Side-chain preferences of an antibody Fv modelled against a bacterial cold-shock domain

The surface covered by the binder comprised several β-strands, their adjoining loops and a short helical stretch of a bacterial cold-shock domain (CSD)-containing protein. The target sequence may represent only one domain of that protein. All structures and effects described here were computed, and none was confirmed by experiment.

Target: MASGTIKTKTEKGFGFITVPGSADVFFHNSACNGQYDNMNVGDTVTFDIVKGDKGPKAENVVAG

Starting antibody Fv: VH: EVQLQQSGPELVKPGASVKMSCKASGYTFTYYLMHWVKQKPGQGLEWIGFIFPEDDYTKYNEKFKGKATLTSDKSSSTAYMELSSLTSKDSAVYYCAREDIRELIVEYWGQGTTLTVSS VL: DVLMTQTPLSLPVSLGDQASISCRSSQSLVLSNGESYLEWYLQKPGQSPKLLIYKASNRASGVPDRFSGSGSGTDFTLKISRVEAEDLGVYYCFQTAKGQLTFGGGTKLEIK

In silico complex, binder last:
């Protein structure tokens, strides 16, 4: 369980989360349990980090 | 080297459906968006939609909702577009194009599939 | 939707001339990282589009340095410092910033 701030959120269904002291974490709307459209740049989110082929990836992303 | 190899030309009658393919090679298929673009003869480019093969998420240009259906097959690294209820207005060259989701760059295009709809 | 307006629609030139093509978008193409997501393409007859410039000003690999892109936000320019015969074709601007990809109407570069 990690926490970060939404840095970018595209109209294409993906974005990146800033985690202090770490590389940005990729997330896709499929990891947001239907809440992607209700999230905004600057929101604090919690998530699980998974290692992806192109760097860290978020799962179970929740605003809060 | 990244390559997008599209299926061959199609000649079909009005009212039919067609499914064309775009086979990707030289990269990890599931980490990039696949766009589809229409170009009528002598005219500009018109975006149809994209698919994200990792989870099959799609987004469509409103104009093409109900006309185009985008799917993918991870095991063969192939994206598909099906066009339904064809009319002469659907006659065009159709391209697939890859977008890098981290850089937001569209650089690699398929060679195009020519669709001719005639009675 | 983002409207992309290219001018001119046709640009007759002599070989060796400088050419300049304008692209304007109805909305800013700047994302939160400060970059403008505007691409320039050349399409030659019978071929797929080829990327020339990405993020407004960066030349794609293999593109000659006579091509340069400039601008940000909503106003963008492609310049060709010395037109060669291989540069003829239709140029498109194209944005990747929004949920839909949208293209300019094209500029045909041709010999007068």
């Amino acid at each position: 369980m990690a926490s970060g701030t939404i840095k970018t959120k595209t109209e294409k269904g993906f974005g990146f989360i800033t985690v202090p002291g770490s590389a940005d974490v990729f997330f896709h709307n499929s990891a947001c349990n239907g809440q992607y459209d209700n999230m905004n740049v600057g929101d604090t989110v919690t998530f699980d980090i998974v290692k992806g082929d192109k760097g860290p990836k978020a799962e179970n992303v929740v605003a809060g | 080297e990244v390559q997008l190899q599209q299926s061959g030309p199609e000649l079909v009658k009005p009212g039919a459906s067609v499914k064309m393919s775009c086979k990707a090679s030289g990269y990890t298929f599931t980490y990039y968006l696949m766009h589809w673009v229409k170009q009528k003869p002598g005219q500009g480019l018109e975006w149809i939609g994209f698919i994200f093969p990792e989870d099959d998420y799609t987004k469509y240009n409103e104009k093409f909702k109900g006309k185009a259906t985008l799917t993918s097959d991870k095991s063969s690294s192939t994206a598909y577009m099906e066009l339904s209820s064809l009319t002469s207005k659907d006659s065009a060259v159709y391209y697939c194009a890859r977008e890098d989701i981290r850089e937001l760059i569209v650089e690699y295009w398929g060679q195009g599939t020519t669709l001719t709809v005639s009675s | 939707d983002v409207l992309m307006t290219q001018t001119p629609l046709s640009l007759p030139v002599s070989l060796g001339d400088q050419a300049s093509i304008s692209c304007r978008s109805s909305q800013s193409l700047v994302l939160s990282n400060g970059e403008s997501y505007l691409e320039w393409y050349l399409q030659k007859p019978g071929q797929s589009p080829k990327l020339l410039i990405y993020k407004a000003s960066n030349r794609a690999s293999g593109v000659p340095d006579r091509f340069s892109g400039s601008g940000s936000g909503t106003d963008f320019t492609l310049k060709i410092s010395r037109v060669e015969a291989e540069d003829l074709g239709v140029y498109y601007c194209f944005q990747t910033a929004k949920g839909q990809l949208t293209f300019g109407g094209g500029t045909k570069l041709e010999i007068k």

The strands contributed the target's K7 to T10, G13, F14, F16, F26, H28, G55 and K57, the loops E11, K12, V41, D53 and K54, and the helical stretch N29 and S30. Binder residues carry the prefix H: (heavy chain) or L: (light chain) and are numbered sequentially along each chain; target residues have no prefix. Each candidate was compared with its parent, the best design up to that point.

1. With H:D100K, the binder was expected to bind less tightly. The substitution reversed a charge in CDR-H3, but neither candidate nor parent had a reliable placement on the target, so no contact could explain the loss. The starting design remained the parent.

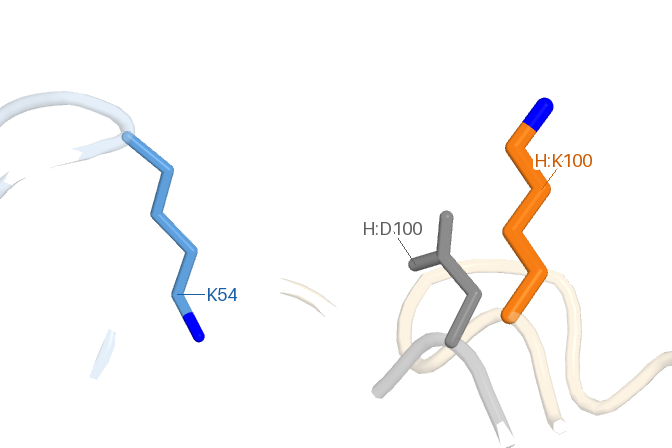
H:D100K near target K54, with the old side chain in gray, the new in orange and target residues in blue. Dashes in these pictures mark polar contacts in a single prediction; the text counts only contacts that most of the models share.

2. Once the binder acquired L:G99S, the complex was predicted to be less stable. Serine added a small polar side chain to CDR-L3 and may have restricted a backbone that glycine left flexible. The binding geometry remained uncertain, and glycine was retained.

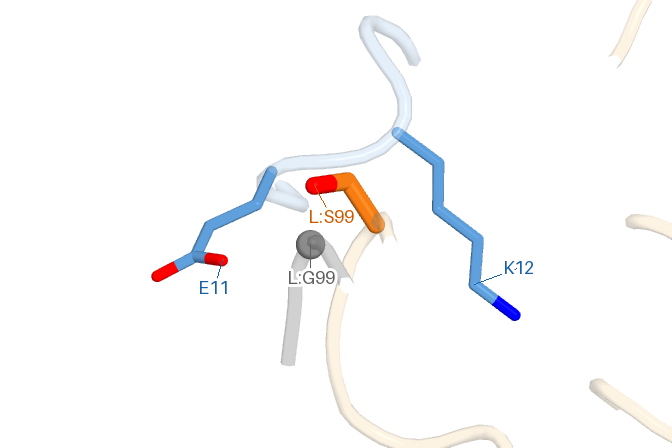
L:G99S beside target E11 and K12.

3. Predicted affinity after H:F52Y/L:G99A was essentially unchanged. The pair added a hydroxyl to a CDR-H2 ring and a methyl group to CDR-L3. Either both were tolerated or their effects cancelled, which the unresolved complex could not distinguish. Neither was kept.

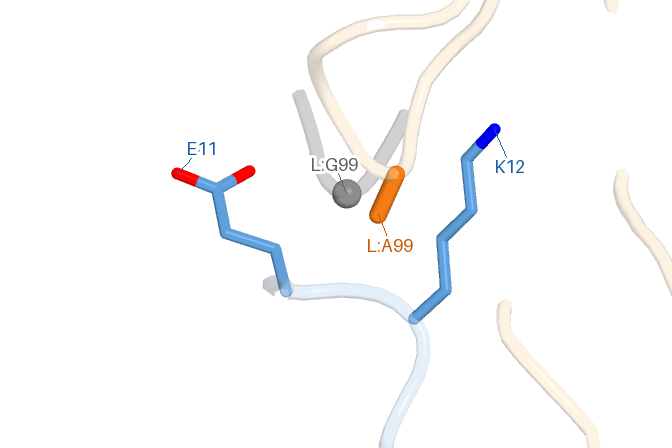
L:G99A with target E11 and K12.

4. In the case of H:R102T/H:L104Y, modelled affinity decreased. CDR-H3 exchanged a long cation for a short polar residue, and an aliphatic side chain for a bulkier phenol. With no dependable pose, the cause was unclear, and the pair was discarded.

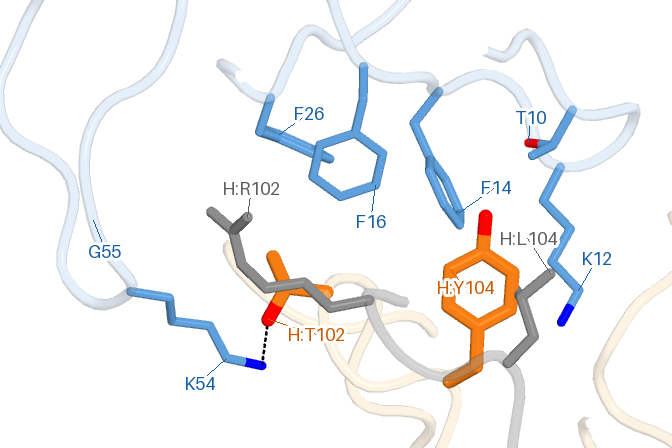
H:R102T/H:L104Y among target residues including F14, F16, F26 and K54.

5. The substitution H:K59R made little difference to predicted binding. It preserved a long, positive side chain in CDR-H2, which may explain the tolerance, although the binder's position was still in doubt. The parent stood.

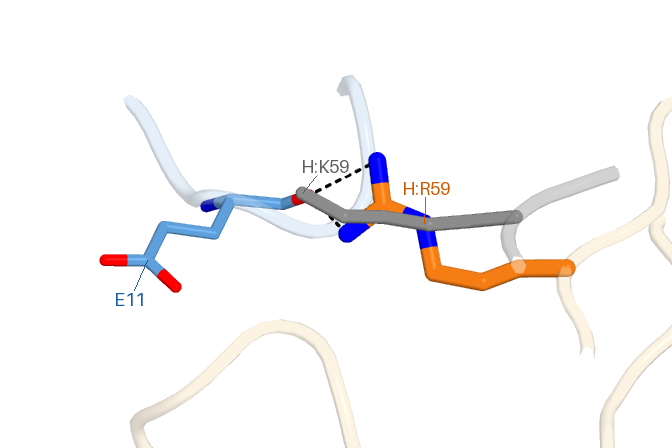
H:K59R near target E11.

6. With H:E99D, the binder appeared in the model to bind less tightly. This CDR-H3 residue kept its charge but lost one methylene, suggesting that reach mattered, though no trustworthy contacts were available to check this. Glutamate stayed.

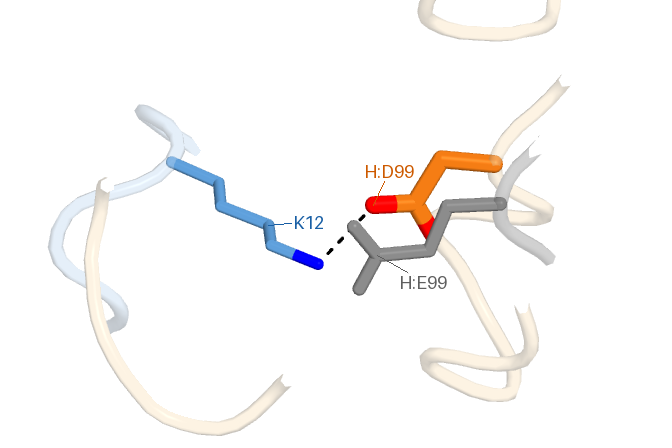
H:E99D near target K12.

7. With H:D55N/H:R102L, weaker binding was expected. The pair removed a negative charge from CDR-H2 and a positive one from CDR-H3. The complex again lacked a settled geometry, neither substitution could be singled out, and both were dropped.

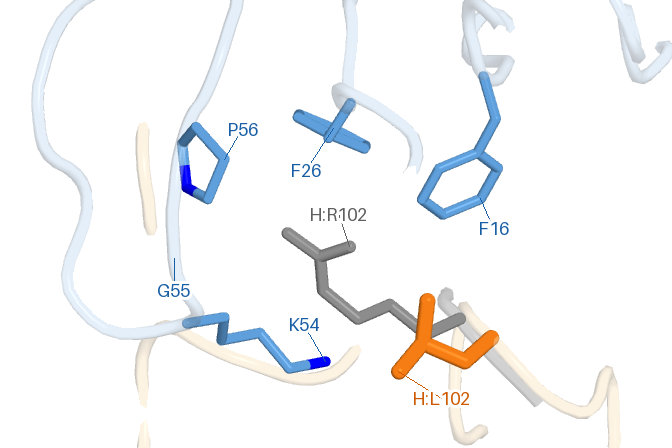
H:R102L with target F16, F26, K54, G55 and P56.

8. When the binder acquired H:I101M, the computed complex became more stable. The uncertain placement gave way to a confident one, in which this CDR-H3 methionine lay against target F14 and F26. Unbranched and flexible, methionine may have fitted the two rings more readily than β-branched isoleucine. This candidate became the parent.

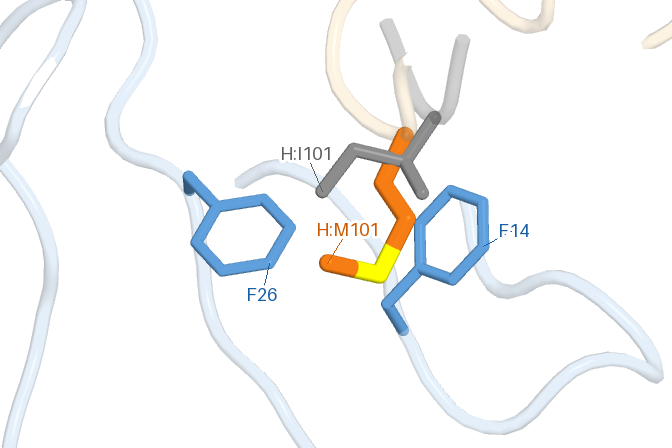
H:I101M beside target F14 and F26.

9. Predicted affinity after H:L33Q/L:T96I was sharply reduced. In the parent, H:L33 of CDR-H1 rested against target K12, while L:T96 of CDR-L3 made a backbone hydrogen bond to the same lysine. Both substitutions thus altered the surroundings of one target residue, and the binder lost its defined placement. The pair was rejected.

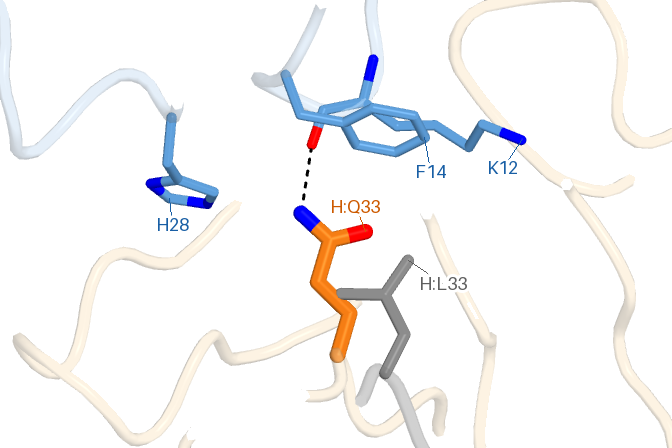
H:L33Q with target K12, F14 and H28.

10. In the case of H:L33D, modelled affinity fell steeply. An acid might have paired with target K12, yet replacing the leucine that lay against it was enough to leave the pose unresolved. Together with the glutamine variant, this suggested that the position needed a nonpolar surface, plausibly for the lysine's hydrocarbon stem. Leucine was retained.

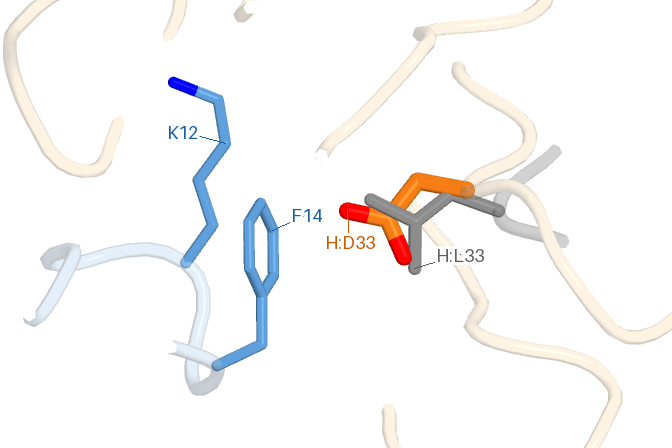
H:L33D with target K12 and F14.

11. The pair H:D55N/L:Y37L helped predicted binding. In CDR-H2, H:D55 had only grazed target H28, N29 and S30, whereas asparagine, whose amide can both donate and accept hydrogen bonds, bonded to H28 and lay against S30. In CDR-L1, L:Y37 had made no consistent contact, and leucine merely brushed K12. The contacts pointed to the asparagine, but it was never tested alone and had also featured in the unfavorable seventh candidate. Both substitutions were carried forward.

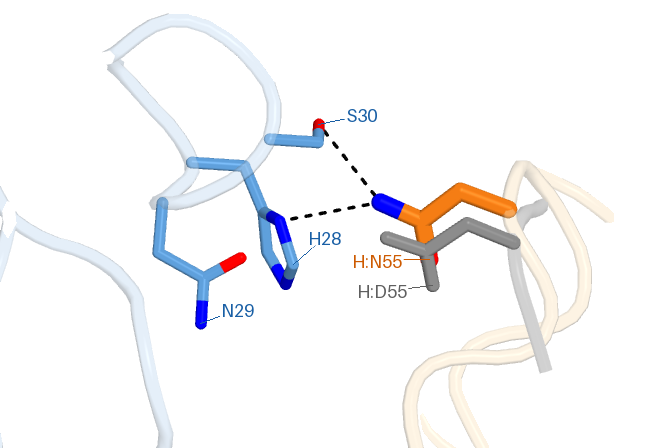
H:D55N beside target H28, N29 and S30.

12. With H:F50K/H:R102G, the model indicated much weaker binding. H:F50 of CDR-H2 had pressed against target K12, and H:R102 had covered F16, F26, K54 and G55 while hydrogen bonding to the backbone of G55 and P56. The candidate had no reliable pose. Lysine may have repelled K12, and glycine had no side chain to cover the aromatic patch; either could account for the loss. Neither was kept.

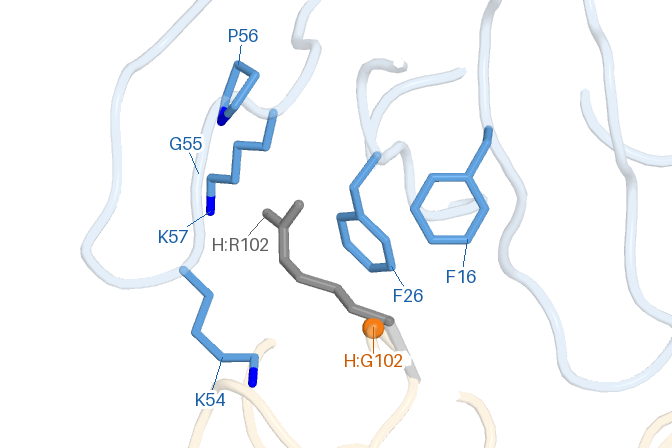
H:R102G laid onto the parent's pose, with target F16, F26 and K54 to K57.

13. With H:M101I/H:I105K, the binder was expected to bind less tightly. Isoleucine still met target F14 and F26, and CDR-H3 position 105 made no lasting contact in either form. Elsewhere, H:F52 gained a contact with F26 as H:R102 lost one, and L:T96 and L:L101 lost their hold on K12. This suggested a shift across the interface, consistent with the earlier preference for methionine, although the new lysine may have contributed. The parent was unchanged.

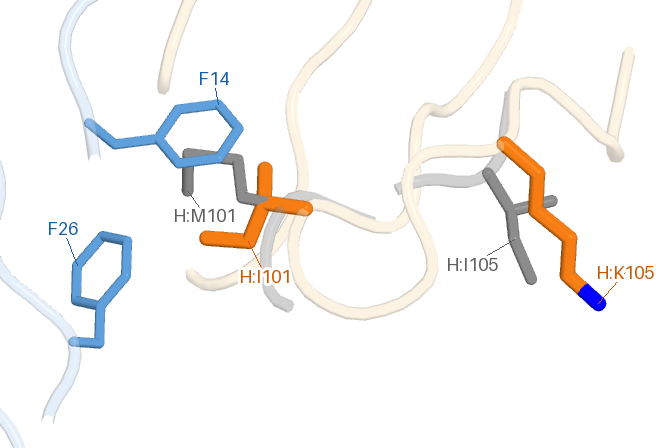
H:M101I/H:I105K with target F14 and F26.

14. After the binder acquired H:R102W/L:N33D, the complex was predicted to be more stable. Tryptophan covered target F16, F26, K54 and G55 as arginine had, but lacked its backbone hydrogen bonds. A broad, neutral indole plausibly suited two phenylalanines and a lysine better than a cation did. In CDR-L1, residue 33 stayed against T8, while L:L31 gained contacts with T8 and T10, so either substitution could have contributed. Both entered the parent.

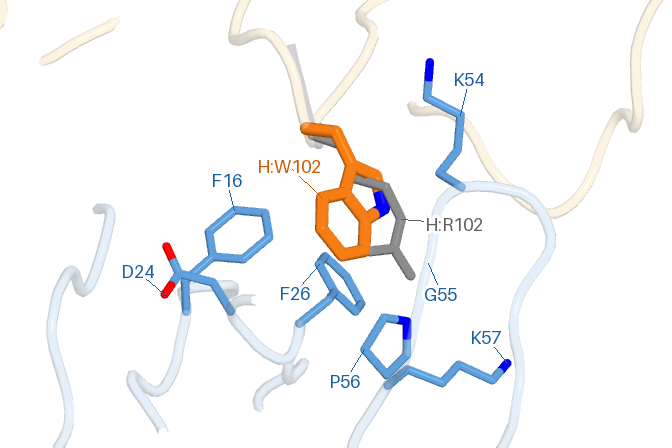
H:R102W among target residues including F16, F26, K54 and G55.

15. Predicted affinity after H:Y31S was improved. The CDR-H1 tyrosine had leaned on target D53, whereas serine scarcely reached D53 and K54. Its neighbors gained instead: H:T28 met D53 and hydrogen bonded to it, and H:Y32 hydrogen bonded to K54. Removing the bulky ring probably let the two loops approach more closely. The serine was carried forward.

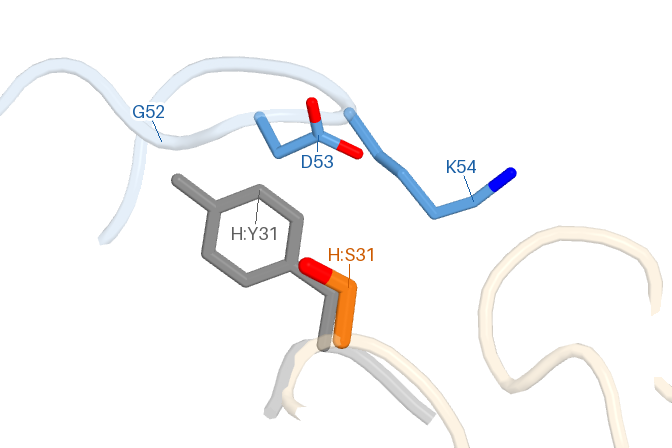
H:Y31S beside target G52, D53 and K54.

16. In the case of H:T28R/L:G99Y, modelled affinity dropped markedly. The CDR-H1 arginine replaced threonine's hydrogen bond to target D53 with a salt bridge, and H:S31 also settled against D53. The tyrosine kept glycine's backbone hydrogen bond to E11 and added side-chain contact there. These apparent gains did not explain the result, although strain from two much larger residues was possible. The pair was rejected.

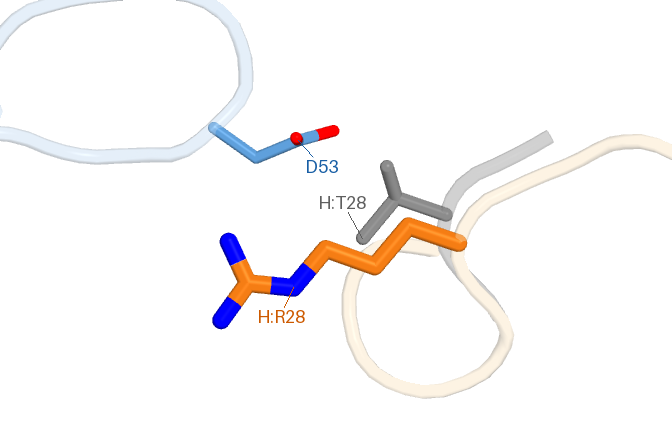
H:T28R beside target D53.

The best design was the fifteenth candidate, carrying H:Y31S/H:D55N/H:I101M/H:R102W/L:N33D/L:Y37L. It had a confidently modelled interface and was predicted to bind far better than the starting design.

Final antibody Fv: VH: EVQLQQSGPELVKPGASVKMSCKASGYTFTSYLMHWVKQKPGQGLEWIGFIFPENDYTKYNEKFKGKATLTSDKSSSTAYMELSSLTSKDSAVYYCAREDMWELIVEYWGQGTTLTVSS VL: DVLMTQTPLSLPVSLGDQASISCRSSQSLVLSDGESLLEWYLQKPGQSPKLLIYKASNRASGVPDRFSGSGSGTDFTLKISRVEAEDLGVYYCFQTAKGQLTFGGGTKLEIK

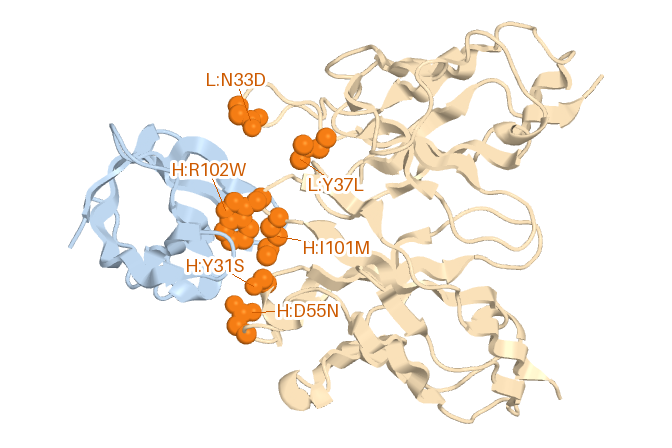
The whole final complex, with the target in pale blue, the binder in pale orange and side chains that differ from the start as orange spheres.

Overall, the predictions favored broad nonpolar cover for target F14, F16 and F26, supplied by flexible H:M101, aromatic H:W102 and aliphatic H:L104. Target K12 was best served by nonpolar neighbors (H:L33, H:F50 and L:L101), a full-length acid at H:E99 and a hydrogen bond from L:T96. Acids at H:D100 and H:E54 paired with K54 and K57. Around these, the models favored a neutral amide at H:N55 for H28 and S30, and a small residue at H:S31 that let H:T28 and H:Y32 reach D53 and K54. H:K59 and L:G99 hydrogen bonded to E11, while CDR-L1 covered the edge at K7, T8 and V41.

The predictions argued against polar residues at heavy-chain position 33, a shorter acid at 99, a positive charge at 100 and bulk at 31. Less certainly, since they came only in pairs, they disfavored lysine at heavy-chain position 50, side chains smaller than arginine at 102, and large replacements for H:T28 and L:G99.